# Fitting a helical minibinder to an acidic surface of ArdA

This site on the antirestriction protein ArdA, from Bacteroidota, posed an awkward chemical problem. It consisted largely of loops crowded with glutamate and aspartate, with a few phenylalanines and prolines offering nonpolar surface. Carboxylates are costly to strip of water, so a binder had to cover the greasy patches while finding partners for the charges around them.

Target sequence: MGIYLENSQLITYLRLGKRIEQWLGTTKEQEETIIKWLSIELQKDGSYGVTYLEVFDEGNEDFLDIYEFSAPDPDLEFGESDSFATCEEALEFSRQKYGCRDDKFVTAGQIQEEYRLYLLSRNE

Starting minibinder, 86 residues: NEEEEDEENERAFVETKVIVRMLFYRIRQLYKLVEEAEARGDAEGAARFAAQLAESKVELEYYRDRMLELAAKRKKAEERLAARAQ

Backbone model:
């Protein structure tokens, strides 16, 4: 797919304050599917924040805005966050803790395209 | 008029989405309550929570379907606005 950032773009985007995002897959819990995804962004204090999110798969072809989906844990509605002094540290942490791949990041908002692709496979 | 209907639909979507979110949380909590009651040997309590869980799943299906119906109307409103901008 043509939506993924090149590895060389990750540092540049992060240092410019542009959020990058990654689809991490799904799990089943009871009768519901949980979507896992993550974002990395330069924060106002100059640190780089990694935010891990879990949301219910509650959309369809007419409701793709994953940012609006409900979190399974209300105490983690805004995700689980960690902060780092450099973007390199944030990326390494994301790889180690969440299994991120450097070639699977998208720009902010493009996570909706990952959801659209997931919907196509779900309907198979 | 059409703009008033679109605004009413948006409010209904937002309200229905809140209900769906509350039902997801209630269902997760009810699963925990059933497990906890079973673990302590409270069969009557576990049965009561399981009944509430079943009711909440029916409610979730209804409100999720309603939410998605409203989302389809929302998408049509967006398409109308996009067509006017051309």

None of these binders was made or assayed; all structures and binding effects were computed.

In the starting model, binder Phe24 and Arg28 on helix 1 lay against target Phe56. Both helices surrounded target Phe63, using binder Phe13, Lys17, Met67, Leu68 and Ala71, while lysines and arginines reached for nearby acids. Each new design was built on and compared with the best so far, called the working design.

## 1. Y25W+L60F+L68A+K75L

What Y25W+L60F+L68A+K75L did was sharply reduce predicted binding. Binder Tyr25 had rested on target Pro74, Leu68 on target Gly59, Asn60 and Phe63, and Lys75 had paired with target Asp62; Leu60 only grazed target Glu32. The mutant could not be placed reliably, so lost packing and charge pairing were only plausible causes. The starting sequence remained the working design.

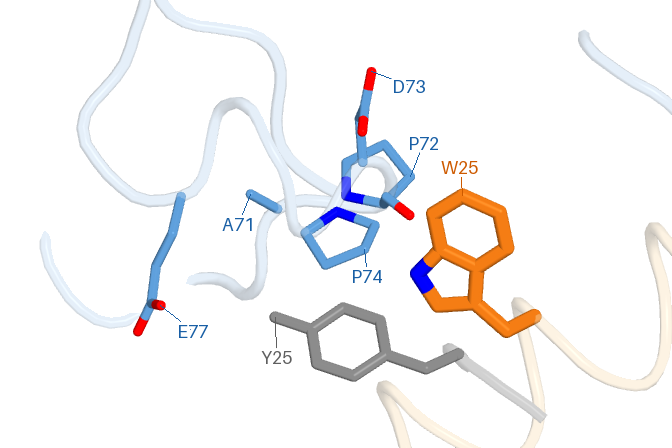
Y25W, with the old side chain gray, the new one orange, and target Ala71, Pro72, Asp73, Pro74 and Glu77 blue. In every panel, a dashed line is a polar contact in that particular model; the text goes by what most predictions agree on, which may be fewer bonds.

## 2. F24Y+Y25G+R28I+L68V

Once F24Y+Y25G+R28I+L68V was introduced, the binder was predicted to be far weaker, and no dependable complex emerged. Binder Arg28 had formed a salt bridge with target Glu29 and lain along target Phe56 and Pro72. Isoleucine could not supply that charge, and glycine at binder position 25 removed a ring and may have loosened the helix.

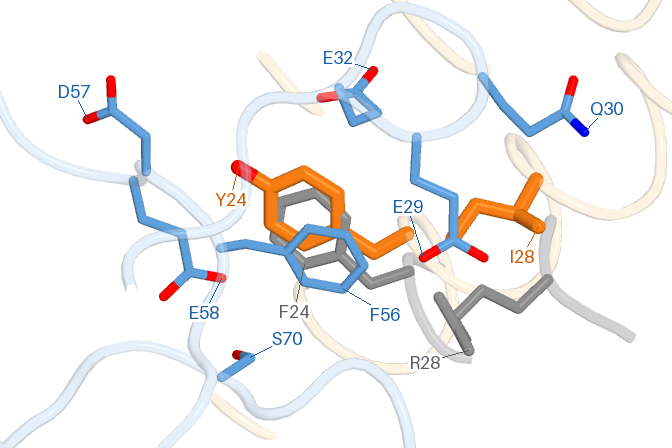
F24Y and R28I near target Glu29, Glu32, Phe56 and Glu58.

## 3. F24D+Y25W+R28Y+K57R

F24D+Y25W+R28Y+K57R made modelled binding much weaker. Binder Asp24 still touched target Phe56 and gained a hydrogen bond to target Ser70, but put negative charge beside target Glu58. Binder Tyr28 gave up the bridge to target Glu29, Trp25 stayed on target Pro74, and Arg57 paired with target Glu32 instead of Glu31. The binder shifted, and its Lys17 lost its links to target Phe63 and Ser70 and its bridge to Glu58. Poorer charge matching probably contributed.

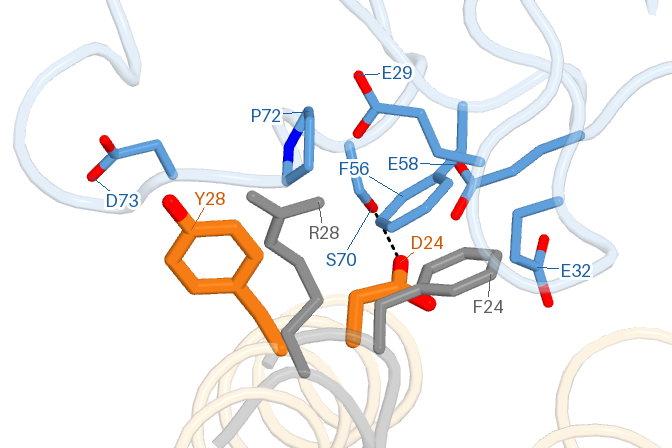
F24D and R28Y among target Glu29, Phe56, Glu58, Ser70 and Pro72.

## 4. F13I+Y25R+R28Q+A71R

The mutant F13I+Y25R+R28Q+A71R was classed as strongly affinity-reducing in the prediction. Binder Phe13 and Ala71 had both contacted target Phe63, where a long arginine may have fitted poorly in place of a methyl group. Glutamine also removed the charge facing target Glu29. Without a trustworthy bound structure, these explanations stayed tentative.

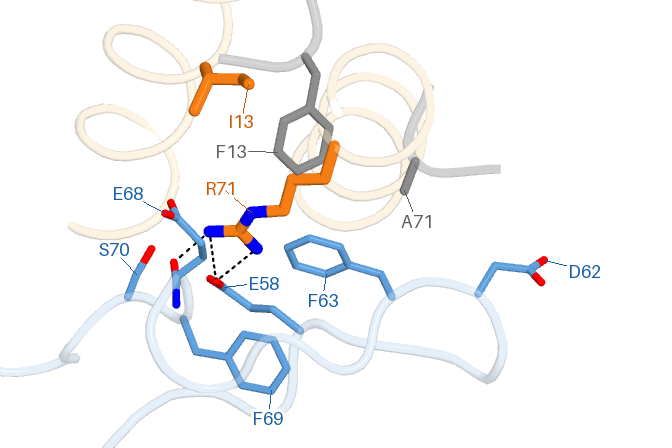
A71R and F13I around target Asp62, Phe63 and Glu68.

## 5. K17T+R28W+K57H+A71V

Introduced into the working design, K17T+R28W+K57H+A71V produced a large loss in computed binding. Binder Lys17, Arg28 and Lys57 had formed salt bridges with target Glu58, Glu29 and Glu31, respectively. The new arrangement was uncertain, but withdrawing so much positive charge from an acidic site seemed a likely cause. Valine may also have crowded target Phe63.

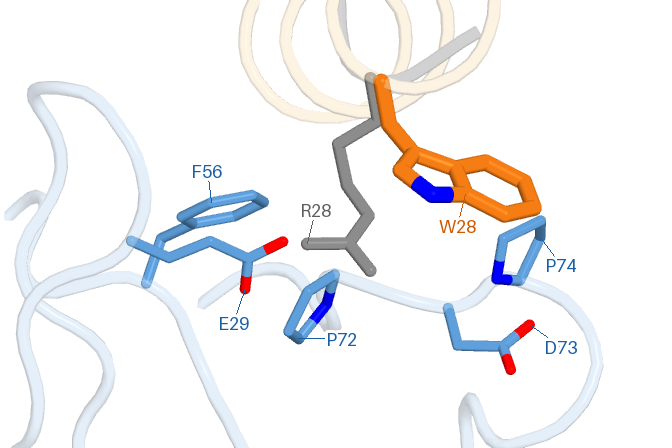
R28W, overlaid on the earlier design's pose, with target Glu29, Phe56 and Pro72.

## 6. F24L+M67R+A71G

In essence, F24L+M67R+A71G cut predicted binding severely and left the binder's position unresolved. Binder Phe24 had covered target Glu32, Phe56 and Glu58, while Met67 and Ala71 had flanked target Phe63. Arginine might have suited that ring poorly, and glycine might have softened helix 2, but the effects could not be separated.

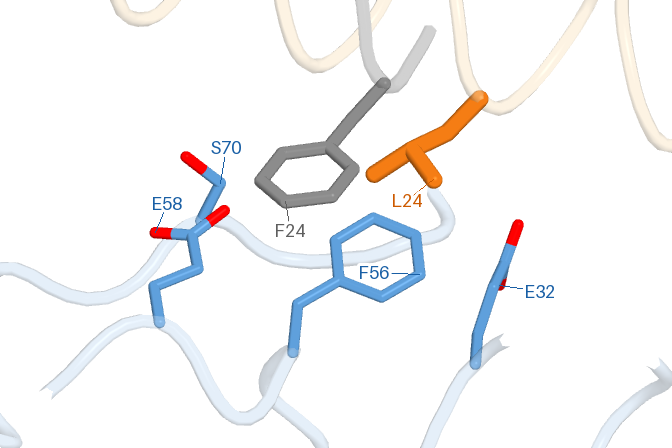
F24L beside target Glu32, Phe56, Glu58 and Ser70.

## 7. F24L+M67L+L68H+K76R

With F24L+M67L+L68H+K76R in place, the binder became tighter in the model, and this became the working design. Binder Leu24 kept the phenylalanine's partners, suggesting that F24L alone had not sunk design 6, and Leu67 stayed against target Phe63. Binder His68 left Phe63 but still lay on target Gly59 and Asn60, and added a hydrogen bond to the backbone of target Glu58.

A polar ring may have suited this loop better than leucine, though no mutation was isolated. Binder Arg76 made no lasting contact, and Arg28 lost its hydrogen bond to the target Pro72 backbone.

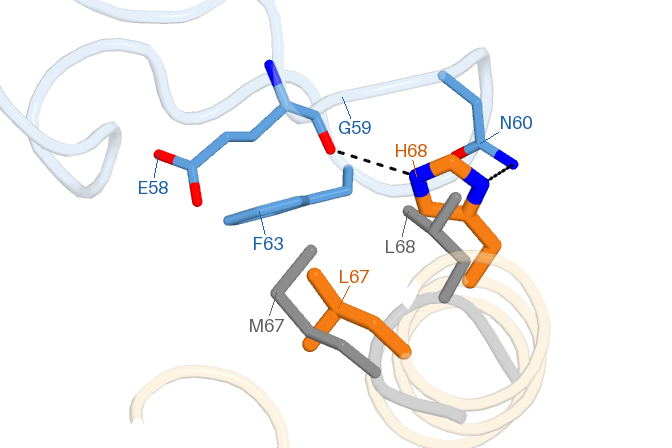
L68H and M67L against target Glu58, Gly59, Asn60 and Phe63.

## 8. F13Y+V20T+H68Y+A72H

F13Y+V20T+H68Y+A72H made expected binding far weaker, with no credible docking arrangement. Tyrosine may have been too long to reproduce binder His68's backbone hydrogen bond, and histidine too bulky where Ala72 had met target Asp62. The other mutations added hydroxyls at binder positions that had touched target Phe63 and skimmed Glu58.

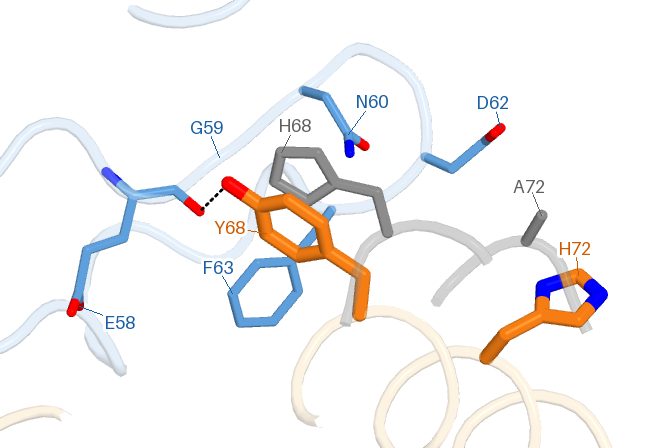
H68Y and A72H by target Glu58, Gly59, Asn60 and Asp62.

## 9. K17E+A72I+R74A+K75N

The prediction put K17E+A72I+R74A+K75N down as heavily affinity-reducing. Binder Lys17 had paired with target Glu58 and donated hydrogen bonds to target Ser70 and the Glu68 backbone, jobs a carboxylate could not do. Binder Arg74 and Lys75 had bridged to target Glu68 and Asp62. No reliable complex was obtained, but repulsion and lost ion pairs were the natural suspects.

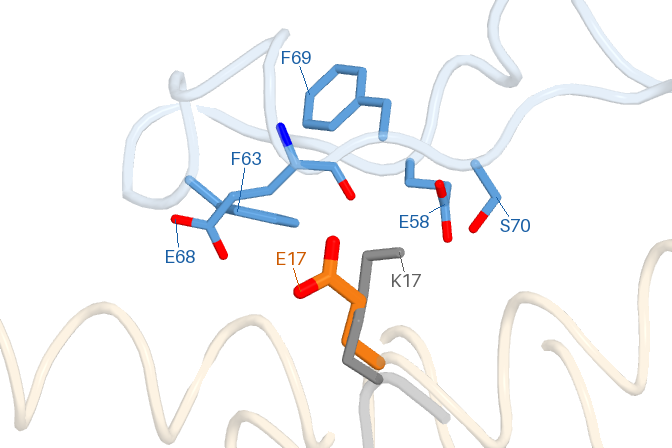
K17E, superimposed on the earlier design's pose, with target Glu58, Phe63, Glu68 and Ser70.

## 10. N1G+A54S+K73L+L81E

Added to the working design, N1G+A54S+K73L+L81E produced essentially no change in predicted binding. None of these binder positions engaged the target steadily before or after, which probably explained why this lysine was dispensable. The mutations were not carried forward.

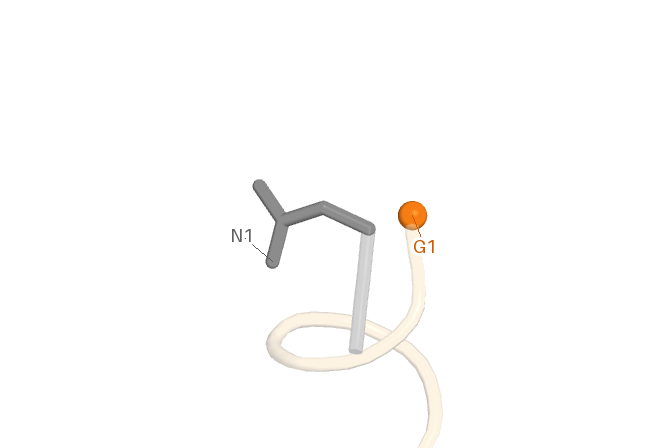
N1G, with no target residue near enough to draw.

## 11. V18G+I27V+L81E

What V18G+I27V+L81E did was boost computed binding, and all three mutations entered the working design. Two trimmed side chains on binder helix 1, and the third put an acid near the end of helix 2. Neither the old nor the new residues held a steady contact with ArdA, so the contacts did not explain the gain.

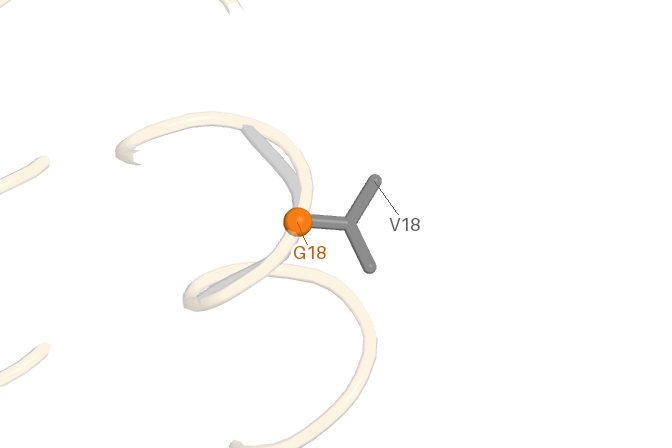
V18G, with no target residue in drawing range.

## 12. L24Q+Y31S+K75M

Once it carried L24Q+Y31S+K75M, the binder was modelled as much weaker and found no convincing position. Glutamine made binder position 24 polar beside target Phe56. Serine was probably too short to replace binder Tyr31, which had leaned on target Gln30 and hydrogen-bonded to Glu31. Methionine kept much of lysine's length but none of its charge for target Asp62.

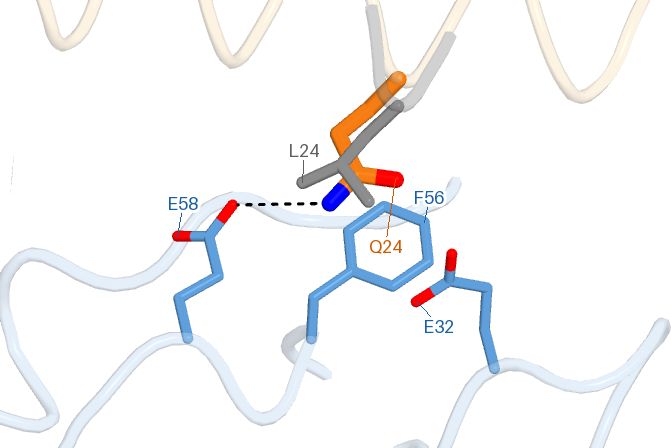
L24Q facing target Glu32, Phe56 and Glu58.

## 13. R40A+A50S+Y63W

R40A+A50S+Y63W made predicted binding little different, and the working design was unchanged. These binder positions had no persistent target partners in either form. A hydrogen bond that binder His68 had by then formed with target Asn60 disappeared, apparently at little net cost.

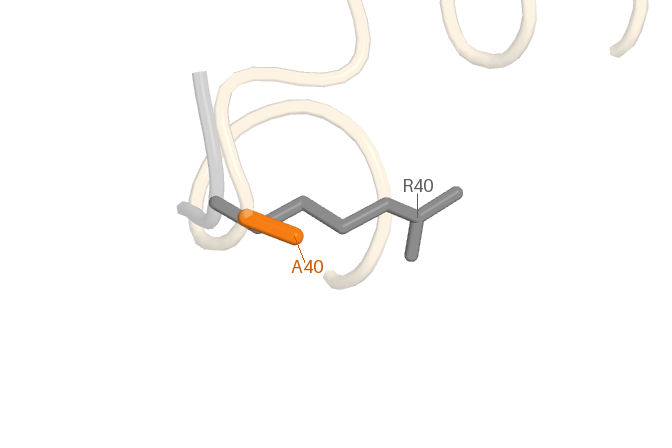
R40A, with no target residue close enough to appear.

## 14. L24D+Y31W+A71I

The mutant L24D+Y31W+A71I came out as strongly affinity-reducing in the calculation, and its bound geometry was uncertain. As in design 3, aspartate at binder position 24 would have faced target Glu32 and Glu58, presumably unfavorably. Tryptophan also removed binder Tyr31's hydroxyl, and isoleucine added bulk where Ala71 had nestled against target Asp62 and Phe63.

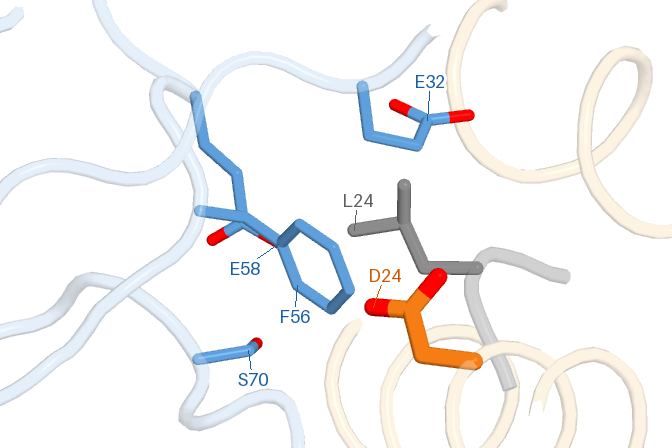
L24D next to target Glu32, Phe56, Glu58 and Ser70.

## 15. E8R+Q29G+R40A+E78R

Brought into the working design, E8R+Q29G+R40A+E78R produced a gain in predicted binding, and the set was kept. Binder Glu78 had lacked a steady partner, whereas Arg78 formed a salt bridge with target Asp65, which binder Arg74 now engaged too. This extension of charge pairing along helix 2 was the most visible explanation. The other positions made no regular contacts, though E8R could have helped by making the binder less negative.

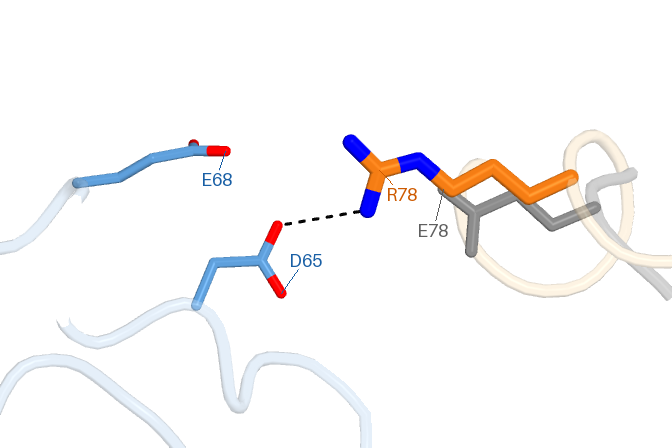
E78R with target Asp65 and Glu68.

## 16. K17A+L24M+R28T+K75F

The effect of K17A+L24M+R28T+K75F was a steep drop in expected binding. Methionine kept binder position 24 nonpolar, but the other mutations removed the cations paired with target Glu58, Glu29 and Asp62. Alanine also lacked the reach that had let binder Lys17 touch target Phe63. Those losses probably dominated, although the complex could not be modelled with confidence.

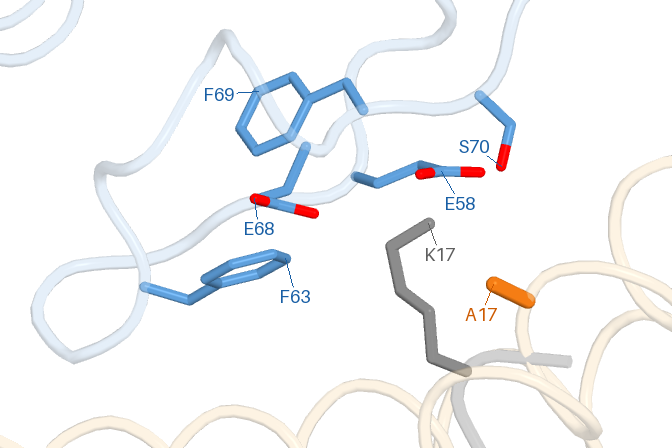
K17A amid target Glu58, Phe63, Glu68 and Ser70.

## 17. R28L+Y31R+L60Y

After R28L+Y31R+L60Y went in, the binder became far weaker in the prediction. Binder Leu28 stayed on target Phe56 without the bridge to Glu29, and Tyr60 found no partner. Binder Arg31 traded the tyrosine's contacts for salt bridges with target Glu31 and Glu32, and binder Glu35 gained a hydrogen bond to target Gln30. However, binder Leu24 came away from target Glu32 and Glu58, and Tyr25 from target Phe56. New ion pairs apparently could not compensate for the lost ones and the looser packing.

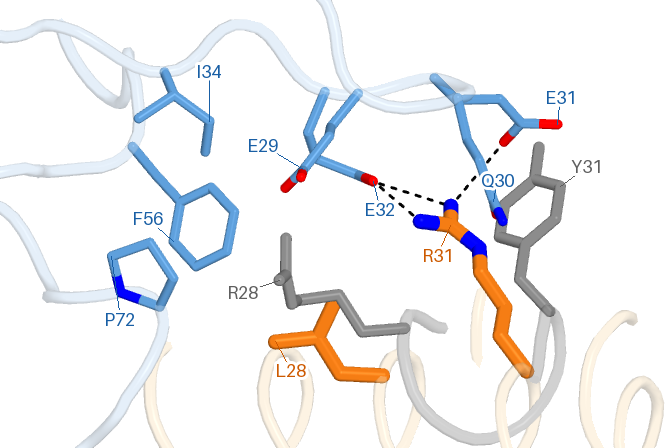
R28L and Y31R near target Glu29, Gln30, Glu31, Glu32 and Phe56.

## 18. R21N+R28F+Y31L+K57Y

R21N+R28F+Y31L+K57Y made computed binding much weaker. Binder Phe28 spread over target Glu29, Gln30, Phe56 and Pro72, and Leu31 still touched target Gln30. Binder Asn21 and Tyr57 hydrogen-bonded to target Ser70 and Glu32, respectively. Yet the salt bridges to target Glu29 and Glu31 were gone, and binder Leu24 and His68 slipped off target Glu32 and Gly59. Neutral contacts seemed a poor exchange for charged ones.

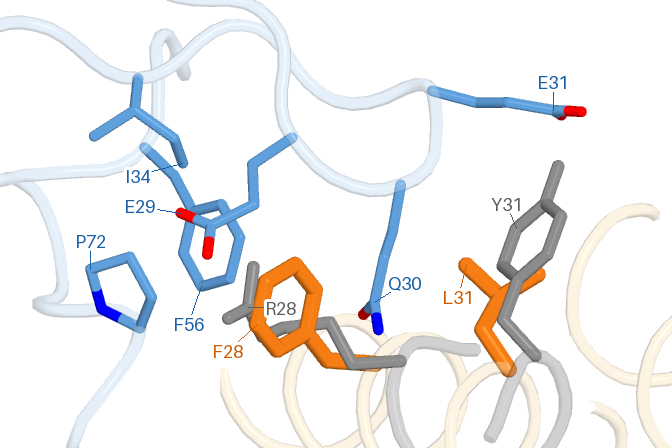
R28F and Y31L alongside target Glu29, Gln30, Phe56 and Pro72.

## The best design and what ArdA asked of a binder

Design 15 was the best overall, combining the mutations of designs 7, 11 and 15. It was predicted to bind far better than the start, with a confidently modelled interface.

Final sequence: NEEEEDERNERAFVETKGIVRMLLYRVRGLYKLVEEAEAAGDAEGAARFAAQLAESKVELEYYRDRLHELAAKRKRAREREAARAQ

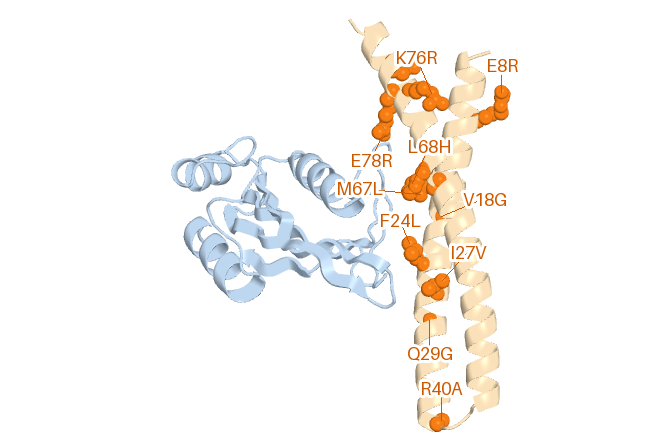
The whole final complex, with the target pale blue, the binder pale orange and side chains that differ from the start as orange spheres.

The predictions favored long, positively charged side chains placed opposite particular acids. On binder helix 1, Lys17 met target Glu58 and Arg28 met target Glu29, each also lying against a phenylalanine. On helix 2, binder Lys57, Arg64 and Lys75 met target Glu31, Glu32 and Asp62, respectively. Binder Arg74 and Arg78 shared target Asp65, with Arg74 also reaching target Glu68.

Between these charges, the models favored nonpolar cover for the target's rings: binder Leu24 and Tyr25 for target Phe56, and binder Phe13, Leu67 and a small Ala71 for target Phe63. At the loops they favored side chains that could both pack and hydrogen-bond, such as binder Tyr31 and His68.

They disfavored designs that put an acid at binder position 17 or 24, neutralized the paired cations, or replaced the alanines at 71 and 72. Because mutations always came in groups, these preferences were inferred from recurring patterns and were not established residue by residue.